The starting design is a 113-residue nanobody modelled against a DNA polymerase beta domain protein region from Halobacteria. Every structure and binding effect described here comes from computation, and none has been measured in a laboratory.

Target sequence: MFQAPVRAFVHRVRESVEEADAIEGLVGIVVFGSVARGTADRGSDIDLFVVVDGDRTTARRLVTDVVGDLRGQRFDGDRFDFEPYVESAASAKRAREKLQEVFEEGLTVYGDDQLQSIRKAVFADE

Starting nanobody sequence: DVQLQASGGGSVQAGGSLRLSCVASQNISYISILGWYRQVPGSQRERVALILGSYIEYAGSVEGRFTISRDNAKNSIYLQMNNLKPEDSAVYYCRAKRGSDYWGQGTQVTVSS

Co-folded model of the target and the binder:
């Protein structure tokens, strides 16, 4: 049910990040919430955490545009609501509590080596 | 496939203005990545302006002087070029990306001192 819309989200975000000079790269995308727990139904939002290396404000704008486009699409006849959360690698400390929750329950659908470093940093001193 | 037809180039004195147009063969409302590039003989093609959804980005050399826009109703992309300088002289190409890249044929801009 959720594989196709999540795959589309990942593809569109990667493409957008690759084009914008203000963003060095896409660090990771993690699905969390009811979709990750396996308890989602047709009415559930798809919760997605996006981490970039680069300007967070630009990244939020790009992701908001992607979500707007994807809400207009059907995946096997269904439409989906996406709830994105966007952080930069530099600002990950400010989202530490949220990122701990995301990493504990989430499913990584895109990630590079920097995502693993952030995961370590988020759980460090514990 | 998307076919792009560029126009609006020409010769102008420094300080002048030109507006480039690029007409697409298909509805561009579903295309989120649009741009204008330019190339001087012997150099690599460089990006001048990018539309990425609602996000717009300019090369530093043209920021404040050039404005990219789109008109979905006319399937058109524009580049308004103000306060033109001799170093803006180039062939200008429009670009649309929908999986693959599609390019216009180019339109020559020549700016005299």
């Amino acid at each position: 049910m959720f594989q196709a819309p999540v795959r589309a989200f990942v593809h569109r975000v990667r493409e957008s990040v690759e084009e914008a000079d203000a963003i060095e790269g896409l660090v990771g995308i993690v699905v969390f919430g009811s979709v990750a727990r396996g308890t989602a139904d047709r009415g559930s939002d798809i919760d997605l955490f996006v981490v970039v290396d680069g300007d967070r404000t630009t990244a939020r704008r790009l992701v908001t545009d992607v979500v707007g486009d994807l809400r207009g699409q059907r995946f096997d006849g269904d439409r989906f609501d996406f709830e994105p959360y966007v952080e930069s690698a530099a600002s990950a400390k400010r989202a530490r509590e949220k990122l701990q929750e995301v990493f504990e329950e989430g499913l990584t659908v895109y990630g590079d080596d920097q995502l693993q470093s952030i995961r370590k940093a988020v759980f460090a001193d514990e | 496939d998307v076919q792009l037809q560029a126009s609006g180039g020409g010769s102008v004195q420094a300080g002048g203005s030109l507006r480039l147009s690029c007409v697409a063969s298909q509805n561009i409302s579903y295309i989120s990545i649009l741009g204008w590039y330019r190339q001087v003989p012997g150099s690599q093609r460089e990006r001048v302006a990018l539309i990425l959804g609602s996000y717009i980005e300019y090369a530093g050399s043209v920021e404040g002087r050039f404005t990219i826009s789109r008109d979905n109703a006319k399937n058109s992309i524009y580049l308004q070029m103000n306060n033109l300088k001799p170093e803006d002289s180039a062939v200008y190409y429009c670009r649309a990306k929908r999986g693959s890249d599609y390019w216009g044929q180019g339109t020559q801009v020549t700016v005299s001192s």

Residues are numbered sequentially along each chain, without an antibody numbering scheme. The binder sits against two helical stretches of the target, H11 to E19 and T58 to D69, and the loop from A20 to A22. Target E19 forms salt bridges with the binder's framework R47 and with R95 and K97 of CDR3, while binder I33 and L50 rest against it. In CDR2, L52 and Y55 meet target L62, S54 hydrogen-bonds to target D65, and E57 reaches the target loop. In CDR1, S32 hydrogen-bonds to target R12.

Each variant makes replacements in the template, meaning the best design so far, and is compared with it.

The first variant combines S32D, I33V and Y55Q. In the template, S32 bonds to target R12, I33 lies against target E15 and E19, and Y55 covers target A20, T58, R61 and L62. Placed in the template, these replacements are predicted to shift binding very unfavorably. No reliable pose emerges. Trimming two nonpolar side chains may remove too much buried surface, but the effects cannot be separated.

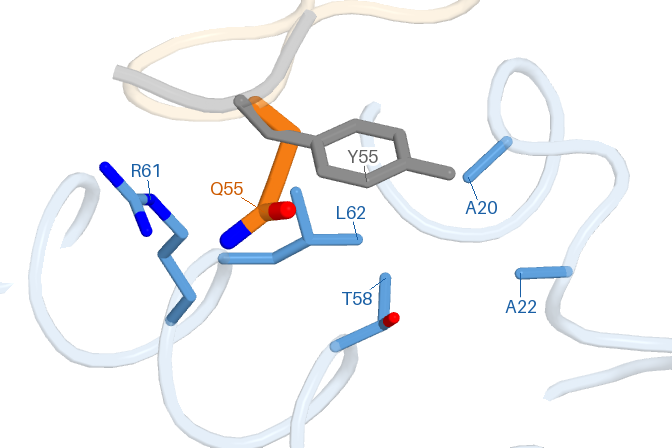
Y55Q laid onto the template's pose near target A20, T58, R61 and L62, with the old side chain gray, the new one orange and target residues blue. The close-ups each come from a single predicted structure, whose polar contacts are dashed; only those that persist from model to model count as bonds in the text.

Next come S32L, S54N and R95A, at positions that engage target R12, D65 and E19, respectively. Bearing these replacements, the binder is predicted to bind much less strongly. Its position becomes uncertain, plausibly because several polar contacts are disturbed at once.

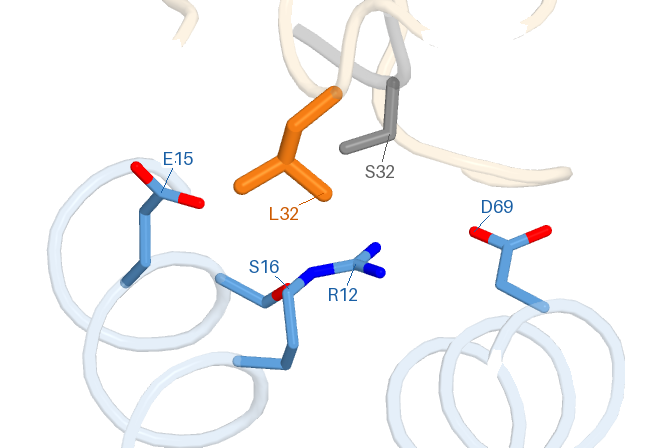
S32L laid onto the template's pose near target R12, E15, S16 and D69.

Another variant carries G53K, E57F and R95N. G53 only grazes target D65, E57 hydrogen-bonds to the backbone of target D21 and A22, and R95 pairs with target E19. If these replacements are made, the binder is expected to bind far worse. The model cannot place it with confidence. Phenylalanine cannot make the glutamate's hydrogen bonds and asparagine cannot form a salt bridge, so either could contribute.

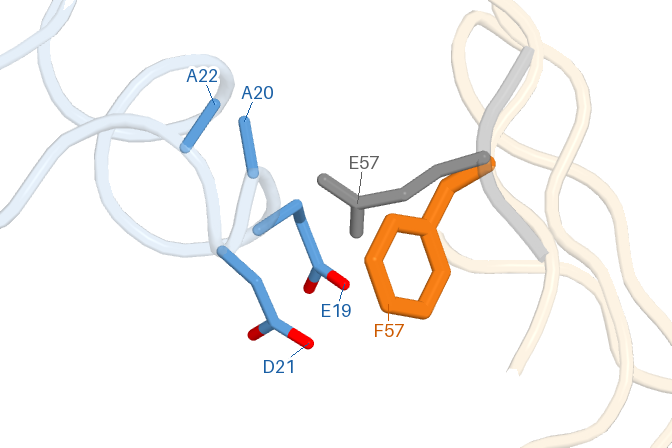
E57F laid onto the template's pose beside target E19, A20, D21 and A22.

Y30S, S32K and D101S follow. Of the old residues, only S32 has a steady contact, with target R12. In the template, this set produces a large unfavorable shift in predicted binding. There is no dependable pose to inspect. Adding a lysine and removing an aspartate makes the binder more positive, which might matter near target R12.

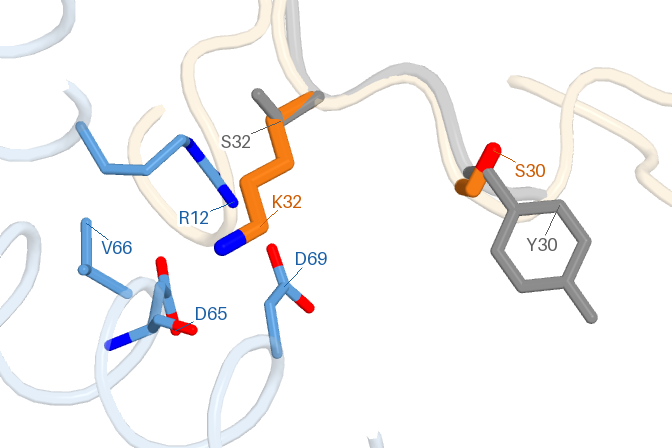
S32K and Y30S laid onto the template's pose, with target R12, D65, V66 and D69.

Within CDR3, a variant makes K97R, R98E and S100V. K97 pairs with target E19, while the other two have no lasting contact. With these replacements, the binder binds with about the same predicted strength, and the template stays. R97 pairs with target E15 instead, E98 and V100 remain unengaged, and S32 loses its bond to target R12. Trading one acidic partner for another may be roughly an even exchange.

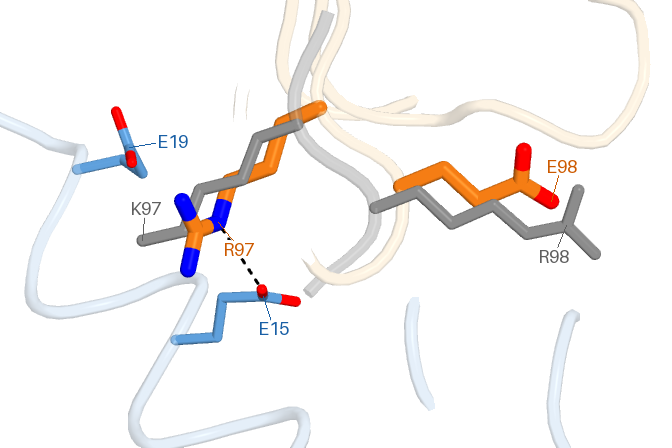
K97R and R98E with target E15 and E19.

The next set is I33V, L52F and G53R. I33 touches target E15 and E19, L52 nestles against target S16 and L62, and G53 brushes target D65. If all are made, the binder is predicted to bind much worse. No convincing pose is found. Two larger neighbors in CDR2 could crowd the interface, though the smaller valine may also cost something.

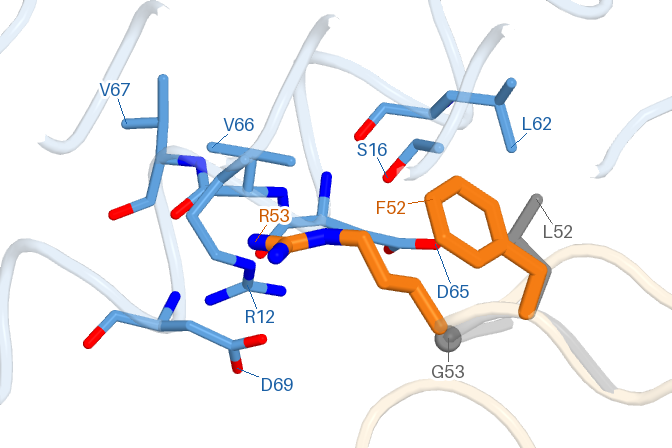
L52F and G53R laid onto the template's pose near target S16, L62, D65 and V66.

S54A is tried alone. The serine hydrogen-bonds to target D65 through both its side chain and its backbone. Placed in the template, this replacement shifts predicted binding sharply for the worse. The pose becomes unreliable. Alanine is essentially serine without the hydroxyl, so that group's bond to the target carboxylate probably helps anchor CDR2.

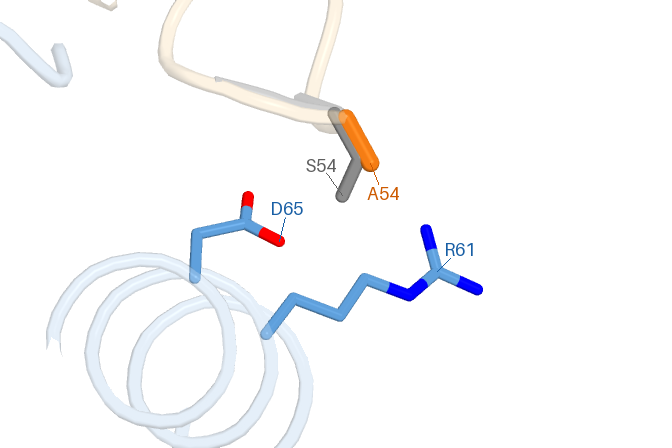
S54A beside target R61 and D65.

L52K, E57R and R95I alter residues that meet target S16 and L62, the target loop, and target E19, respectively. Bearing them, the binder is expected to bind far less strongly. The model settles on no trustworthy arrangement. A charge placed against target L62 and the loss of R95's salt bridge are both plausible causes.

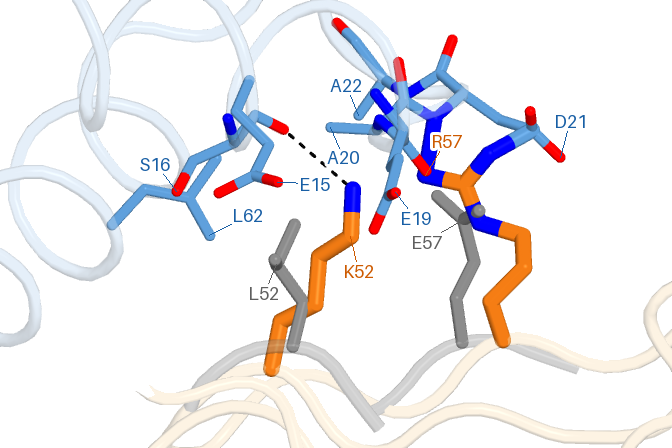
L52K and E57R near target S16, E19, D21, A22 and L62.

Y55K replaces the ring that spans target A20, T58, R61 and L62. If it is made, the binder is predicted to bind worse. K55 keeps only the contact with target T58. Elsewhere, binder R47 and E57 lose bonds to target D21, while K97 and G99 gain bonds to target E18 and E15. A positive side chain probably suits neither the nonpolar L62 nor the positive R61 of the target.

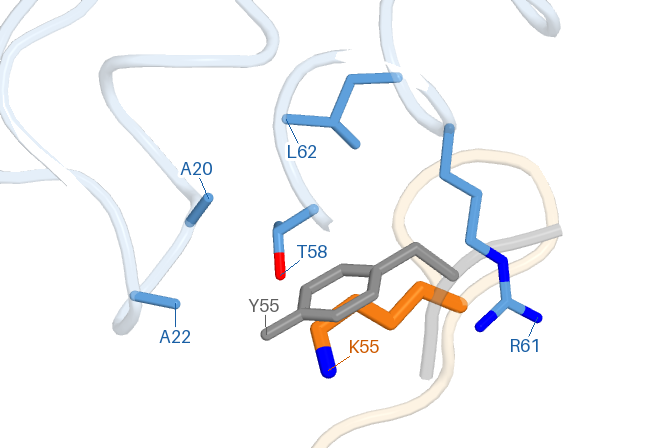
Y55K with target A20, T58, R61 and L62.

A further CDR2 variant combines L52I, S54R and Y55F. L52 and Y55 share target L62, and S54 holds target D65. In the template, these replacements move predicted binding strongly in the unfavorable direction. No pose can be trusted. Given the S54A result, losing the serine may be enough, so this says little about the two conservative replacements.

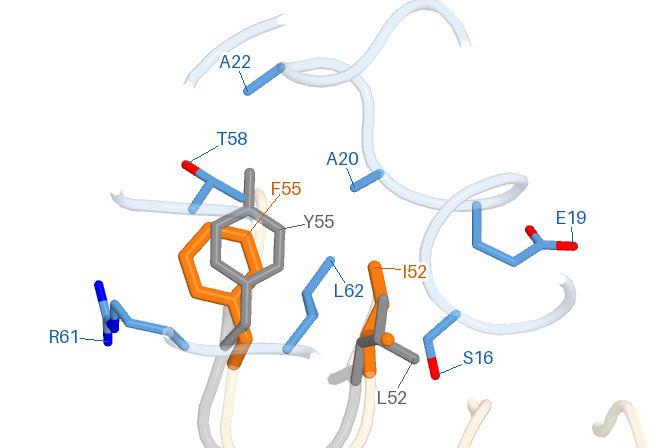
L52I and Y55F near target S16, A20, T58, R61 and L62.

S32L and K97R return, now with S100R. S32 bonds to target R12, K97 pairs with target E19, and S100 has no steady partner. Carrying these replacements, the binder has essentially unchanged predicted strength, and none is kept. L32 rests on target D65, V66 and D69, R97 bridges to target E15, E18 and E19, and R100 skims target E15. Binder R98 pairs with target D69 but also approaches target R12. That repulsion, and E57's lost bond to target A22, may offset the gains.

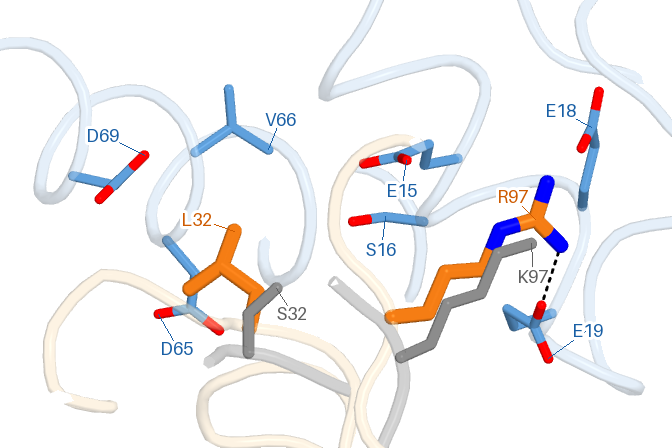
K97R and S32L with target E15, E18, E19, D65, V66 and D69.

Y30S and S32K are then tried with R98D. Y30 and R98 have no steady contacts in the template, and S32 bonds to target R12. If these replacements are made, the binder is predicted to bind better, and this variant becomes the template. K32 forms a salt bridge with target D69, while S30 and D98 make no lasting contact. The same CDR1 pair fared badly alongside D101S, which suggests that the accompanying replacement matters.

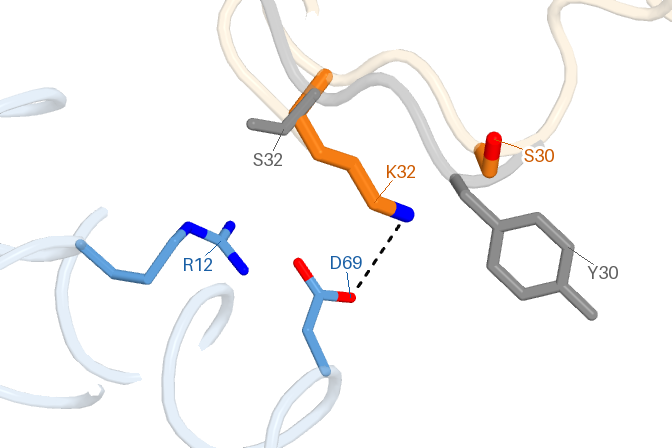
S32K and Y30S with target R12 and D69.

D98R restores the original arginine at a position with no steady target contact. Placed in the new template, it shifts predicted binding very unfavorably. The pose is no longer reliable, and direct contacts do not explain why. R98 was tolerated when position 32 was serine or leucine, so K32 and R98 together may bring too much positive charge near target R12.

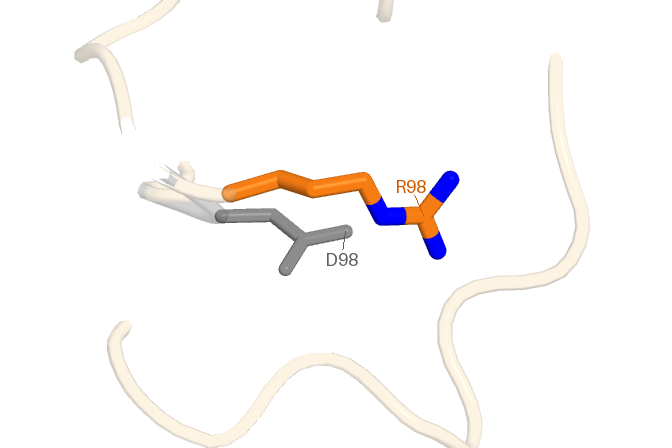
D98R laid onto the template's pose, with no target residue close enough to be drawn.

K32Y replaces the lysine that pairs with target D69. Bearing this replacement, the binder is predicted to bind much less strongly. Y32 lies against target R12 and D65 and hydrogen-bonds to target S16, but the salt bridge is gone. In this template, the charge pair appears to be worth more than the ring's broader contact.

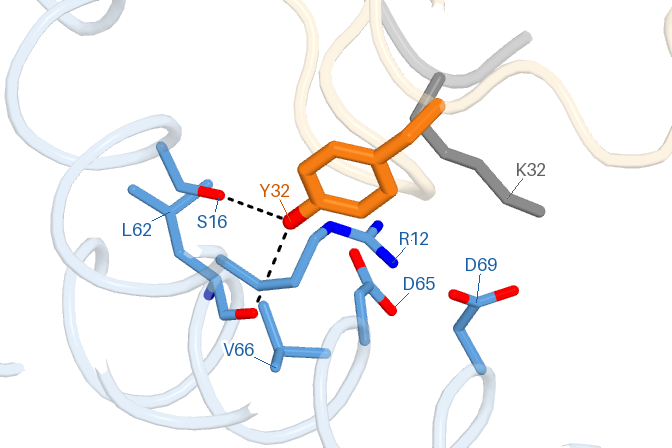
K32Y with target R12, S16, D65 and D69.

S54E revisits the serine bonded to target D65. If it is made, the binder is expected to bind far worse. The model again gives no reliable placement. Glutamate removes the hydroxyl, as alanine did, and probably adds repulsion from the target's aspartate.

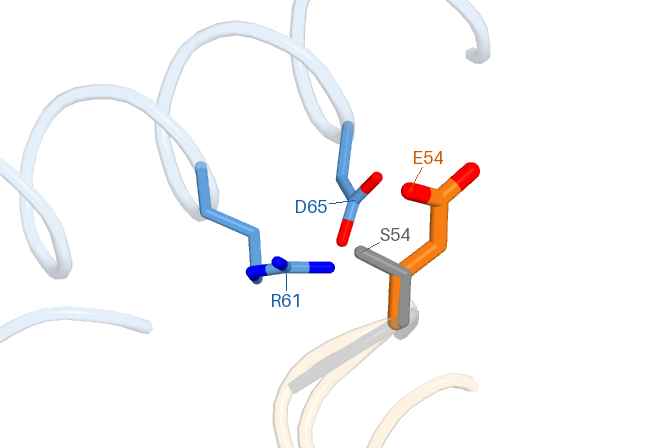
S54E laid onto the template's pose beside target R61 and D65.

G53Y puts a ring where glycine scarcely reaches target D65. Placed in the template, it shifts predicted binding favorably and is carried forward. Y53 lies across target D65, V66 and D69, although binder Y55 loses touch with target R61. The ring likely covers helix surface that glycine left open. Lysine and arginine were tried here only alongside other replacements, so their poor outcomes did not rule out a large side chain.

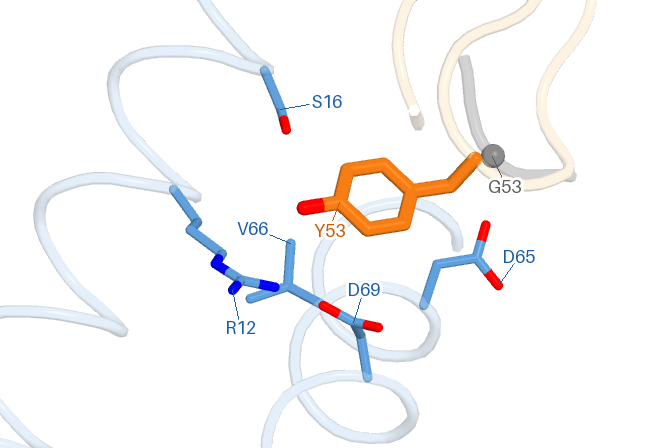
G53Y with target D65, V66 and D69.

S30Y, Y55L and K97R come next. S30 has no steady contact, Y55 now touches target T58 and L62, and K97 pairs with target E15 and E19. With these replacements, the binder is predicted to bind more strongly, and they enter the template. Y30 stays unengaged, L55 keeps the contact with target L62, and R97 bridges to target E15, E18 and E19. Binder D98 now pairs with target R12, and G99's backbone bonds to target E15. The wider polar network may explain the gain, but no single replacement can be credited, and earlier variants containing K97R were neutral.

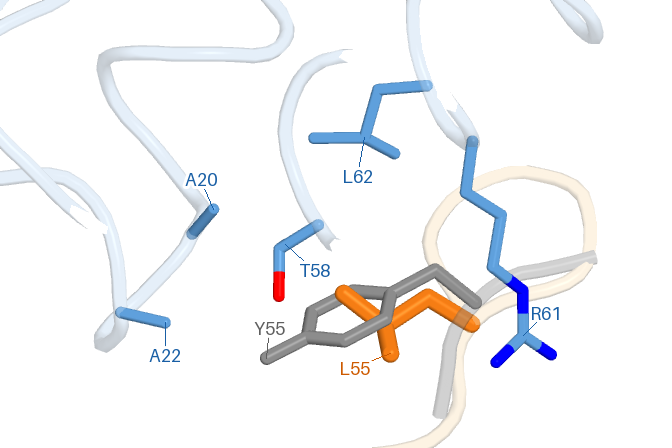
Y55L with target A20, T58, R61 and L62.

S54A, L55Y and R95A are then combined. S54 now hydrogen-bonds to target R61 as well as D65, L55 rests on target L62, and R95 pairs with target E19. If these replacements are made, the binder is predicted to bind far worse. Its placement becomes uncertain. S54A alone was similarly damaging in the starting design, so the other two cannot be judged here.

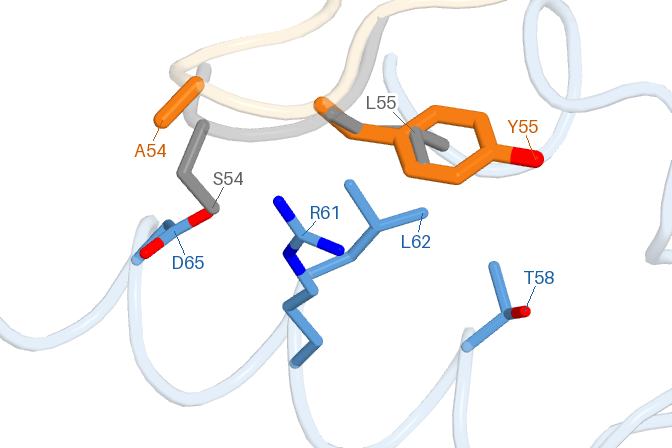
L55Y and S54A laid onto the template's pose near target T58, R61, L62 and D65.

The best design overall is therefore the template that acquired S30Y, Y55L and K97R. Position 30 is back to its original tyrosine, leaving S32K, G53Y, Y55L, K97R and R98D as the differences from the start. Its predicted binding is far better than the starting design's, and its interface is modelled with confidence.

Best design sequence: DVQLQASGGGSVQAGGSLRLSCVASQNISYIKILGWYRQVPGSQRERVALILYSLIEYAGSVEGRFTISRDNAKNSIYLQMNNLKPEDSAVYYCRARDGSDYWGQGTQVTVSS

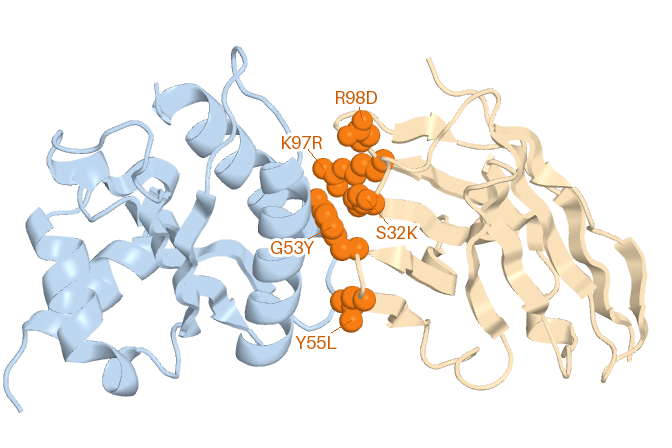
The whole final complex, with the target pale blue, the binder pale orange and the side chains that differ from the start as orange spheres.

For this target, the predictions favor positive side chains at binder positions 47, 95 and 97, facing the acidic patch of target E15, E18, E19 and D21. Every variant lacking R95 fared badly, although it was never replaced alone. Binder I33, L50 and L52 supply nonpolar contact around target E19, L52 and L55 meet target L62, and E57 bonds to the backbone of the target loop. Single replacements give the clearest guidance: serine at 54 for its hydroxyl bond to target D65, tyrosine at 53 to cover target D65 and V66, and aspartate at 98, which ends up paired with target R12. Lysine is preferred to tyrosine at 32, though its bridge to target D69 is not a steady contact in the best design. The predictions argue against alanine or glutamate at 54, lysine at 55, and arginine at 98 when position 32 is lysine.